Designing a minibinder against a bacterial capsular biosynthesis protein

A phenylalanine sits on an exposed strand of our target, a bacterial capsular biosynthesis protein, beside helices bearing hydrophobic and charged side chains.

The target sequence is: MTQAAAPSGLRIAVDLDGTICPIKRPDQSYADLEPLPGAADRLRELRAAGHRVIIITARNMATCQSNLGMVMKNVGKITLDWLERYGIEYDEIYFGKANAHIYIDDRAHRFTSWGEITPELLDDRARER

The 63-residue starting binder is: VTVRFSVDEDFVTATVYMPNPIIGGELRIVGSMPRPPDGNDDAPFADDEDFVERLLDWFRERR

Modelled complex:
Amino acid sequence: MTQAAAPSGLRIAVDLDGTICPIKRPDQSYADLEPLPGAADRLRELRAAGHRVIIITARNMATCQSNLGMVMKNVGKITLDWLERYGIEYDEIYFGKANAHIYIDDRAHRFTSWGEITPELLDDRARER
Amino acid sequence: VTVRFSVDEDFVTATVYMPNPIIGGELRIVGSMPRPPDGNDDAPFADDEDFVERLLDWFRERR
Repeated sequence: MTQAAAPSGLRIAVDLDGTICPIKRPDQSYADLEPLPGAADRLRELRAAGHRVIIITARNMATCQSNLGMVMKNVGKITLDWLERYGIEYDEIYFGKANAHIYIDDRAHRFTSWGEITPELLDDRARER
Repeated sequence: VTVRFSVDEDFVTATVYMPNPIIGGELRIVGSMPRPPDGNDDAPFADDEDFVERLLDWFRERR
């Protein structure tokens, strides 16, 4: 068995706030945010290369005390509309990421800019697993 | 649109599959929350509006 299937890509989990868009200031609406430089283009490139893009977000989890119905009431539509407005390509989205000050994870890449997200980086991470 | 629920000791998870409005094909939307303390597994998203109902409203509005 093997094979070689159609281009097999990675499953790439991507945070929303602070990664695809900036951290919102208190005086802004989520609808006022613009994507971080390179986010939309790089995500499109990743999908064209055969990868599956999965957005994971803790948006409004602290505000709603982890009540997902309230999260969707407060920010569901504005979030999904925003992703569509800016053409952010993604295959899956997970609401309900745990709100935390820091995530320690052996698979994580510490995000600083979309310029870092290169085929070489992804190839190195796939080899580690 | 397809909806699936799953429950384990700690979490209730709703998974919704619908047409992807950005790229076509399938969009998979997932919401996971702690199991209610009173053991009510039948209403995991029963506040004002549940997670799935909000997604269906959003999808219908786009049309």

All structures and binding effects here come from computed models of the complex, not from measurements.

The binder's third strand pairs with the target strand carrying F95. The preceding binder loop lies against target residues E84 and G87 to Y90, while the binder's helix covers target L68, M72 and K77. Each mutant is compared with the parent sequence, meaning the best design so far.

D47L/R54E is predicted to be neutral. On the binder's helix, L47 reaches target L68, and E54 keeps the arginine's contacts with target M72 and K73 while removing a like-charge pairing with that lysine. Both changes look favorable, so the contacts do not explain the result. The parent sequence stays.

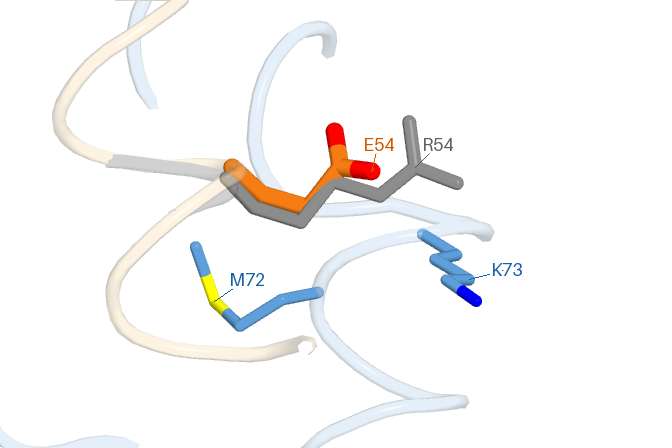
R54E beside target M72 and K73, with the old side chain gray, the new one orange and target residues blue. Throughout, dashed lines are the polar contacts of just the one model drawn; only those that persist from model to model count as bonds in the text.

I23F/I29F is predicted to weaken binding. In the parent sequence, loop residue I23 rests on target R47 and E89, and strand residue I29 on target I93 and F95. The mutant cannot be placed reliably; perhaps rings fit poorly where isoleucines sat.

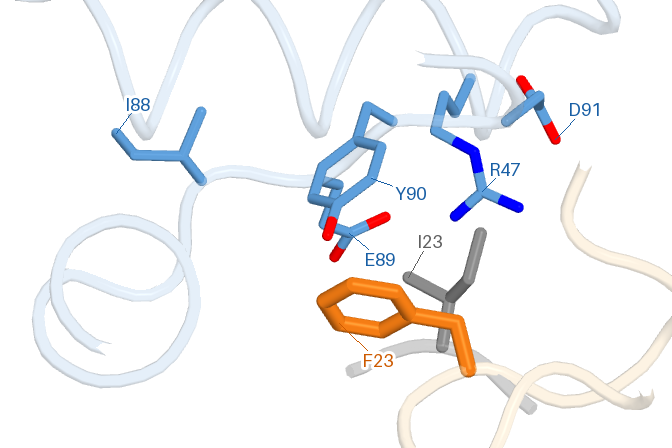
I23F near target R47, E89 and Y90.

With G31I/E61D, predicted affinity is lower, and the binding geometry is uncertain. Strand residue G31 originally grazes target L68 and F95, and helix residue E61 forms a salt bridge with target K77. Isoleucine may crowd the strand, or the shorter aspartate may fall short of the lysine.

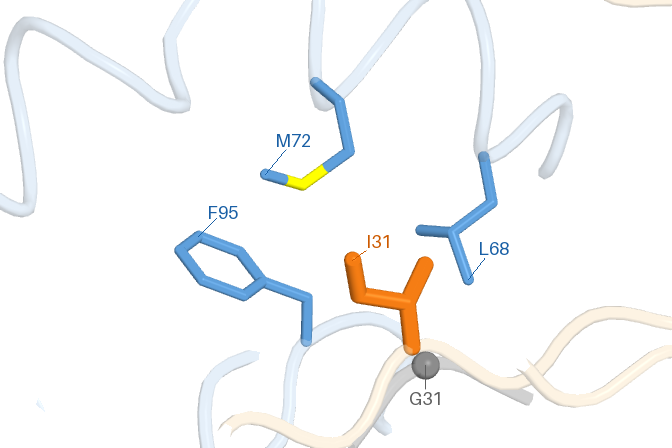
G31I facing target L68, M72 and F95.

N20D/D47A is predicted to be strongly deleterious, leaving no dependable model of the complex. N20, on the binder's second strand, normally hydrogen-bonds to the backbone of target Y90, whereas helix residue D47 only brushes target N67. Aspartate lacks asparagine's hydrogen-bond donor, a plausible cause.

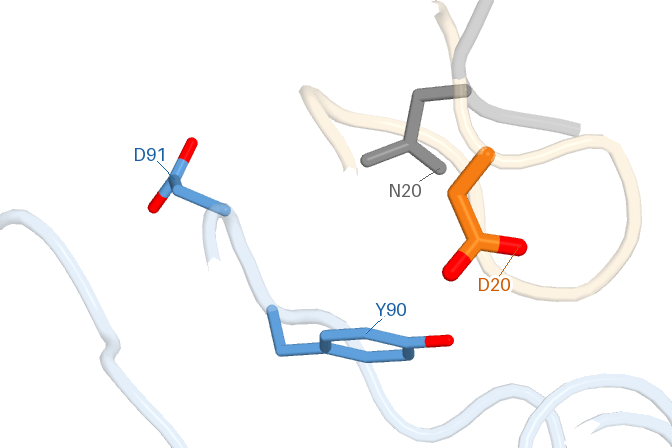
N20D overlaid on the parent pose, near target Y90 and D91.

For P21H/W58R, the modelled interaction gets much weaker. The parent's loop residue P21 touches target E84, while helix residue W58 lies against target K77 and L80 and hydrogen-bonds to D81. No clear pose emerges, but histidine may loosen the loop, and arginine would bring positive charge toward the lysine.

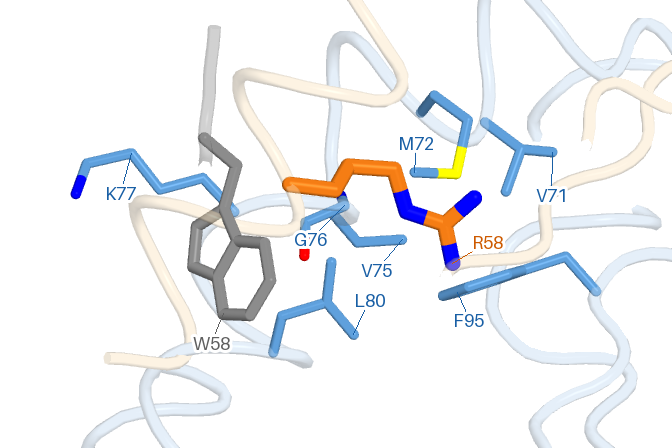
W58R overlaid on the parent pose, among target M72, K77 and L80.

I29S/L55W is predicted to diminish binding sharply. Binder I29 and helix residue L55 ordinarily cover a hydrophobic patch made of target I93, F95 and M72. Small, polar serine could underfill it and tryptophan could crowd it, though the mutant's placement is too uncertain to tell.

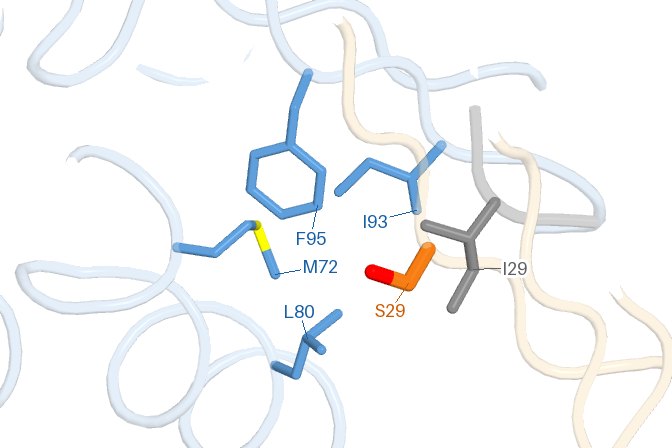
I29S overlaid on the parent pose, by target M72, I93 and F95.

D47A/E49Y is predicted to strengthen binding. In the binder's helix, A47 lightly touches target G69 as well as N67, and D50 settles against G69. Y49 makes no lasting contact, whereas E49 grazed that glycine. Shedding negative charge may help this acidic stretch seat itself, but neither mutation is isolated. This becomes the parent sequence.

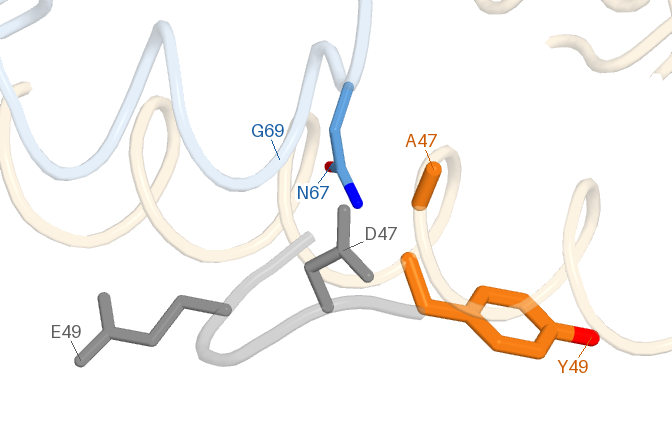
D47A/E49Y near target N67 and G69, with the old binder overlaid on the new pose.

Predicted affinity is lower for I23Y/V30T. On the strand, T30 preserves valine's backbone bonds and its contact with target Y94. In the loop, Y23 trades target R47 for I88, and binder N20 and P21 lose their contacts, suggesting that the larger ring displaces the loop.

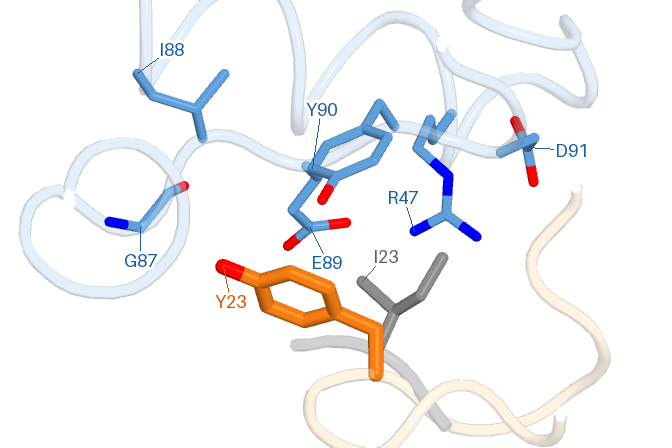
I23Y beside target R47, I88 and E89.

L27F/I29F is predicted to weaken binding greatly, and no trustworthy pose results. These strand positions normally meet target Y90, I93 and F95. Phenylalanine keeps them hydrophobic, so size or shape is the likelier problem.

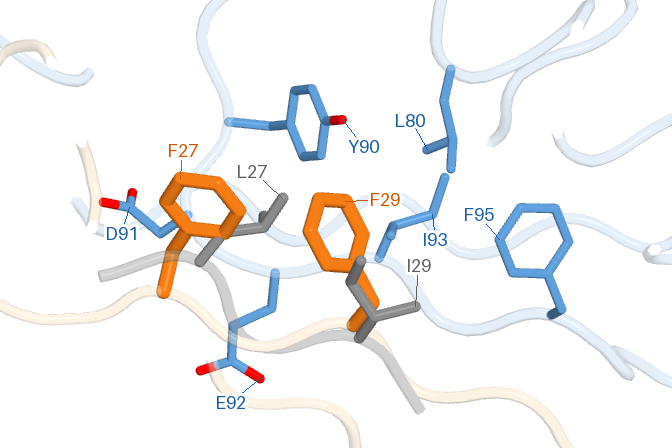
L27F/I29F overlaid on the parent pose, against target Y90, I93 and F95.

The modelled interaction gets far weaker with I22F/F51W. In the parent sequence, loop residue I22 nestles against target E84 and G87 to Y90, and helix residue F51 against target L68, M72 and F95. Either enlargement may overfill its site, although the mutant's geometry is unresolved.

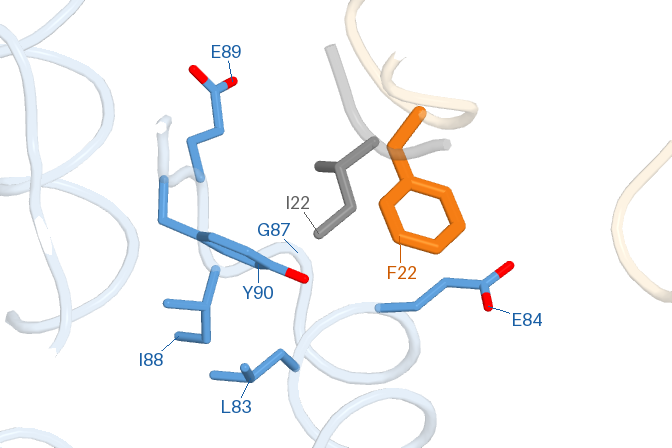
I22F among target E84, G87 and Y90.

R28N/R54W is predicted to be highly deleterious. Strand residue R28 normally forms a salt bridge with target E92 and a hydrogen bond with Y94, while helix residue R54 lies along target M72 and K73. Lacking a reliable pose, we can only infer that asparagine is too short or tryptophan too bulky.

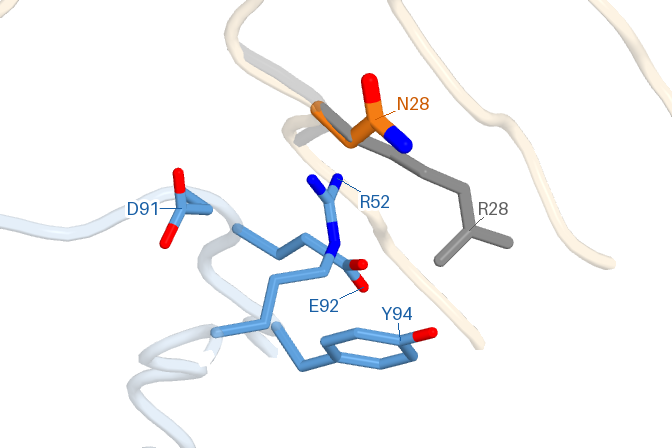
R28N near target E92 and Y94.

R28T/V30T is predicted to diminish binding. Both threonines maintain the strand pairing, but T28 loses arginine's salt bridge to target E92 and hydrogen bond to Y94, and binder P21 leaves target E84. Side chains thus appear to matter even where backbone pairing survives.

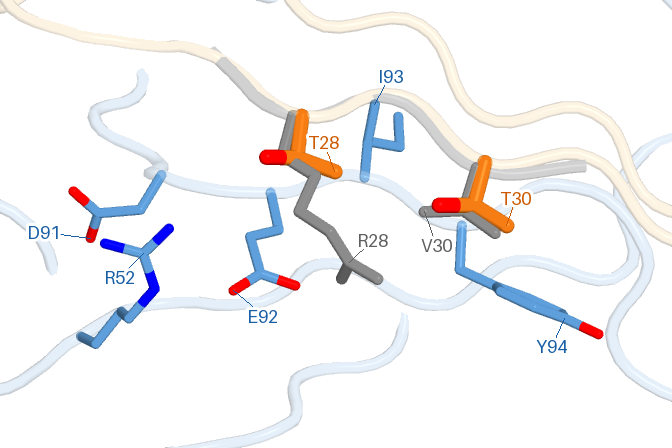
R28T/V30T along target E92, I93 and Y94.

With P21R/I29F, predicted affinity is much lower, and the binder has no well-defined placement. Replacing the proline next to target E84 may relax the loop. Phenylalanine again replaces the isoleucine facing target I93 and F95, a recurring suspect that is never tested alone.

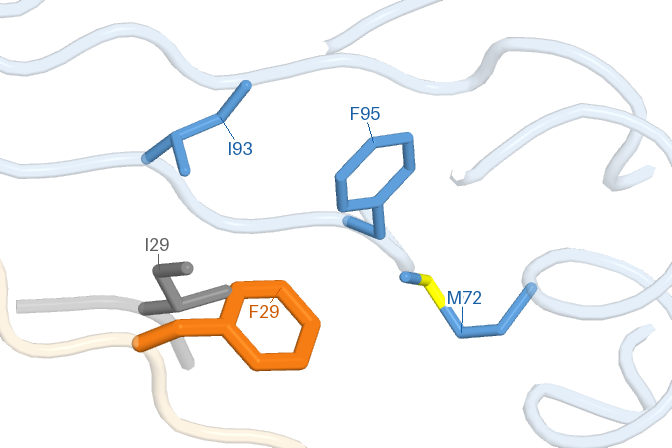
I29F facing target M72, I93 and F95.

G31L/W58D makes the modelled interaction weaker. L31 reaches target L68, M72 and F95 more fully than glycine, but binder F51 loses L68 and F95, as if the two compete for space. D58 forms a salt bridge with target K77 while giving up tryptophan's contacts with L80 and D81.

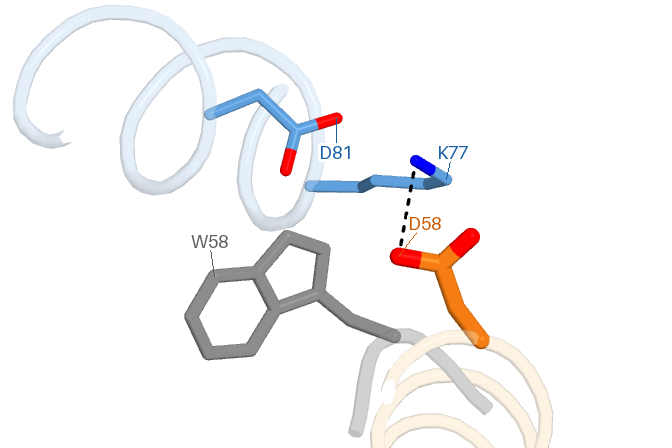
W58D near target K77 and D81, with the old binder overlaid on the new pose.

I22R/R28T leaves predicted affinity about the same. R22 retains only target E84 and G87 from isoleucine's contacts, and T28 again loses the salt bridge to target E92. Positive charge near E84 might compensate, but the contacts offer no clear explanation. Neither mutation is kept.

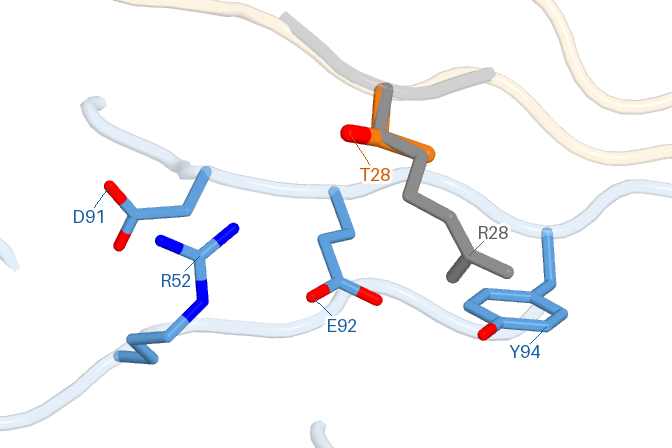
R28T beside target D91, E92 and Y94.

V30Y/R62Y is predicted to weaken binding severely, with no convincing arrangement of the complex. The parent's V30 pairs with the target strand and touches Y94, while helix residue R62 forms a salt bridge with target E84. Tyrosine may crowd the first site and cannot supply the charge at the second.

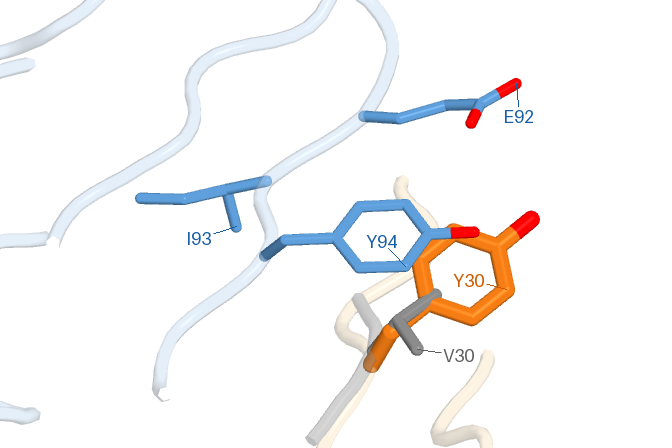
V30Y against target E92, I93 and Y94.

D48L/Y49E is predicted to boost binding greatly. Helix residue D48 has no stable target contact, but L48 rests on target L68. Position 49 returns to glutamate and still makes no lasting contact, and binder L55 loses target M72. The new hydrophobic contact between leucines is the likeliest cause, though the mutations come together. Both pass into the parent sequence.

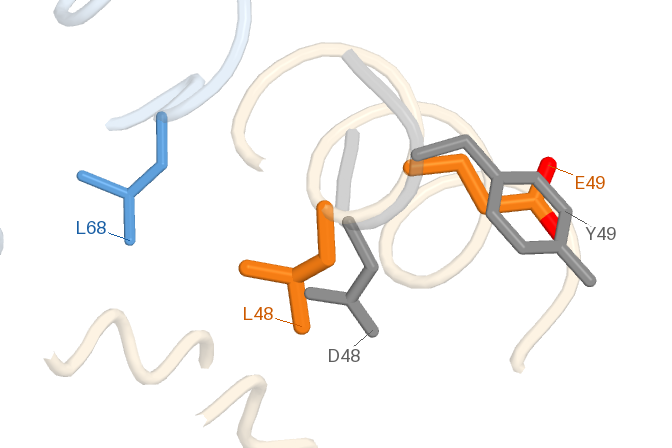
D48L/Y49E near target L68.

I23Y/P37D is predicted to be deleterious. Loop position 37 has no persistent target contact before or after. Y23 again exchanges target R47 for I88, and binder N20 and P21 again lose their contacts, supporting the inference that tyrosine disturbs this loop.

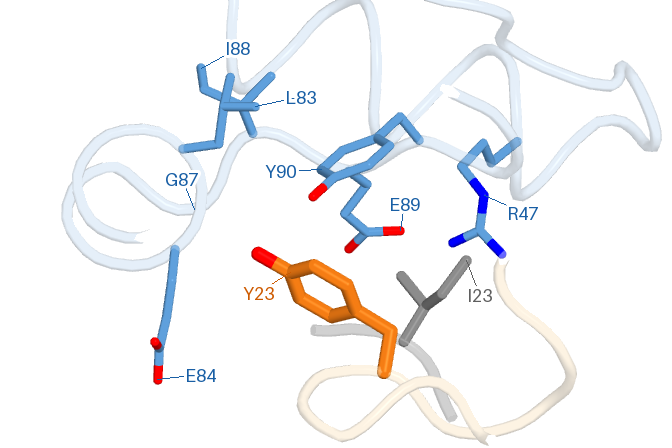
I23Y among target R47, E84, I88 and E89.

The best design overall is the starting binder with D47A/D48L, and its predicted affinity is far higher than at the start: VTVRFSVDEDFVTATVYMPNPIIGGELRIVGSMPRPPDGNDDAPFAALEDFVERLLDWFRERR

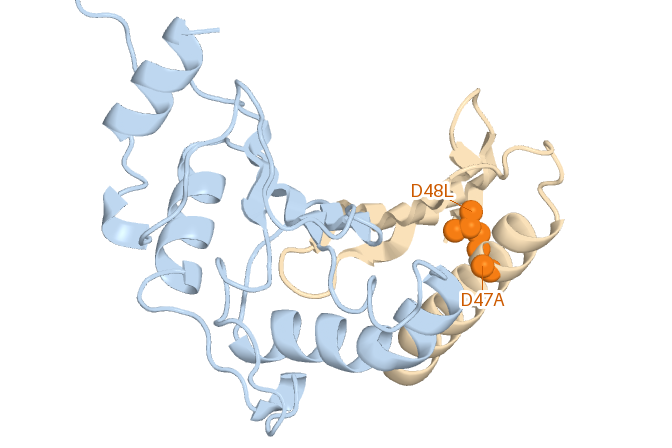
The final complex, with the target pale blue, the binder pale orange and the D47A/D48L side chains as orange spheres.

The predictions favor a binder whose strand pairs with target D91, I93 and F95, carrying aliphatic side chains at 27, 29 and 30. Arginine at 28 suits target E92, although threonine is tolerated alongside I22R. In and beside the binder's loop, they favor a hydrogen-bond donor at 20, proline at 21 and isoleucine at 23, with isoleucine or possibly arginine at 22.

On the binder's helix, the favored pattern is a small residue at 47, whose backbone bonds to target G69 in the final model, and leucine at 48 against target L68. Binder F51 and W58 supply aromatic packing, while E61 and R62 complement target K77 and E84. Since every mutant carries two mutations, the cautions are tentative: avoid aromatic rings at 22, 23, 27, 29 and 30, added bulk at 31 and 51, and charged replacements at 20 and 58.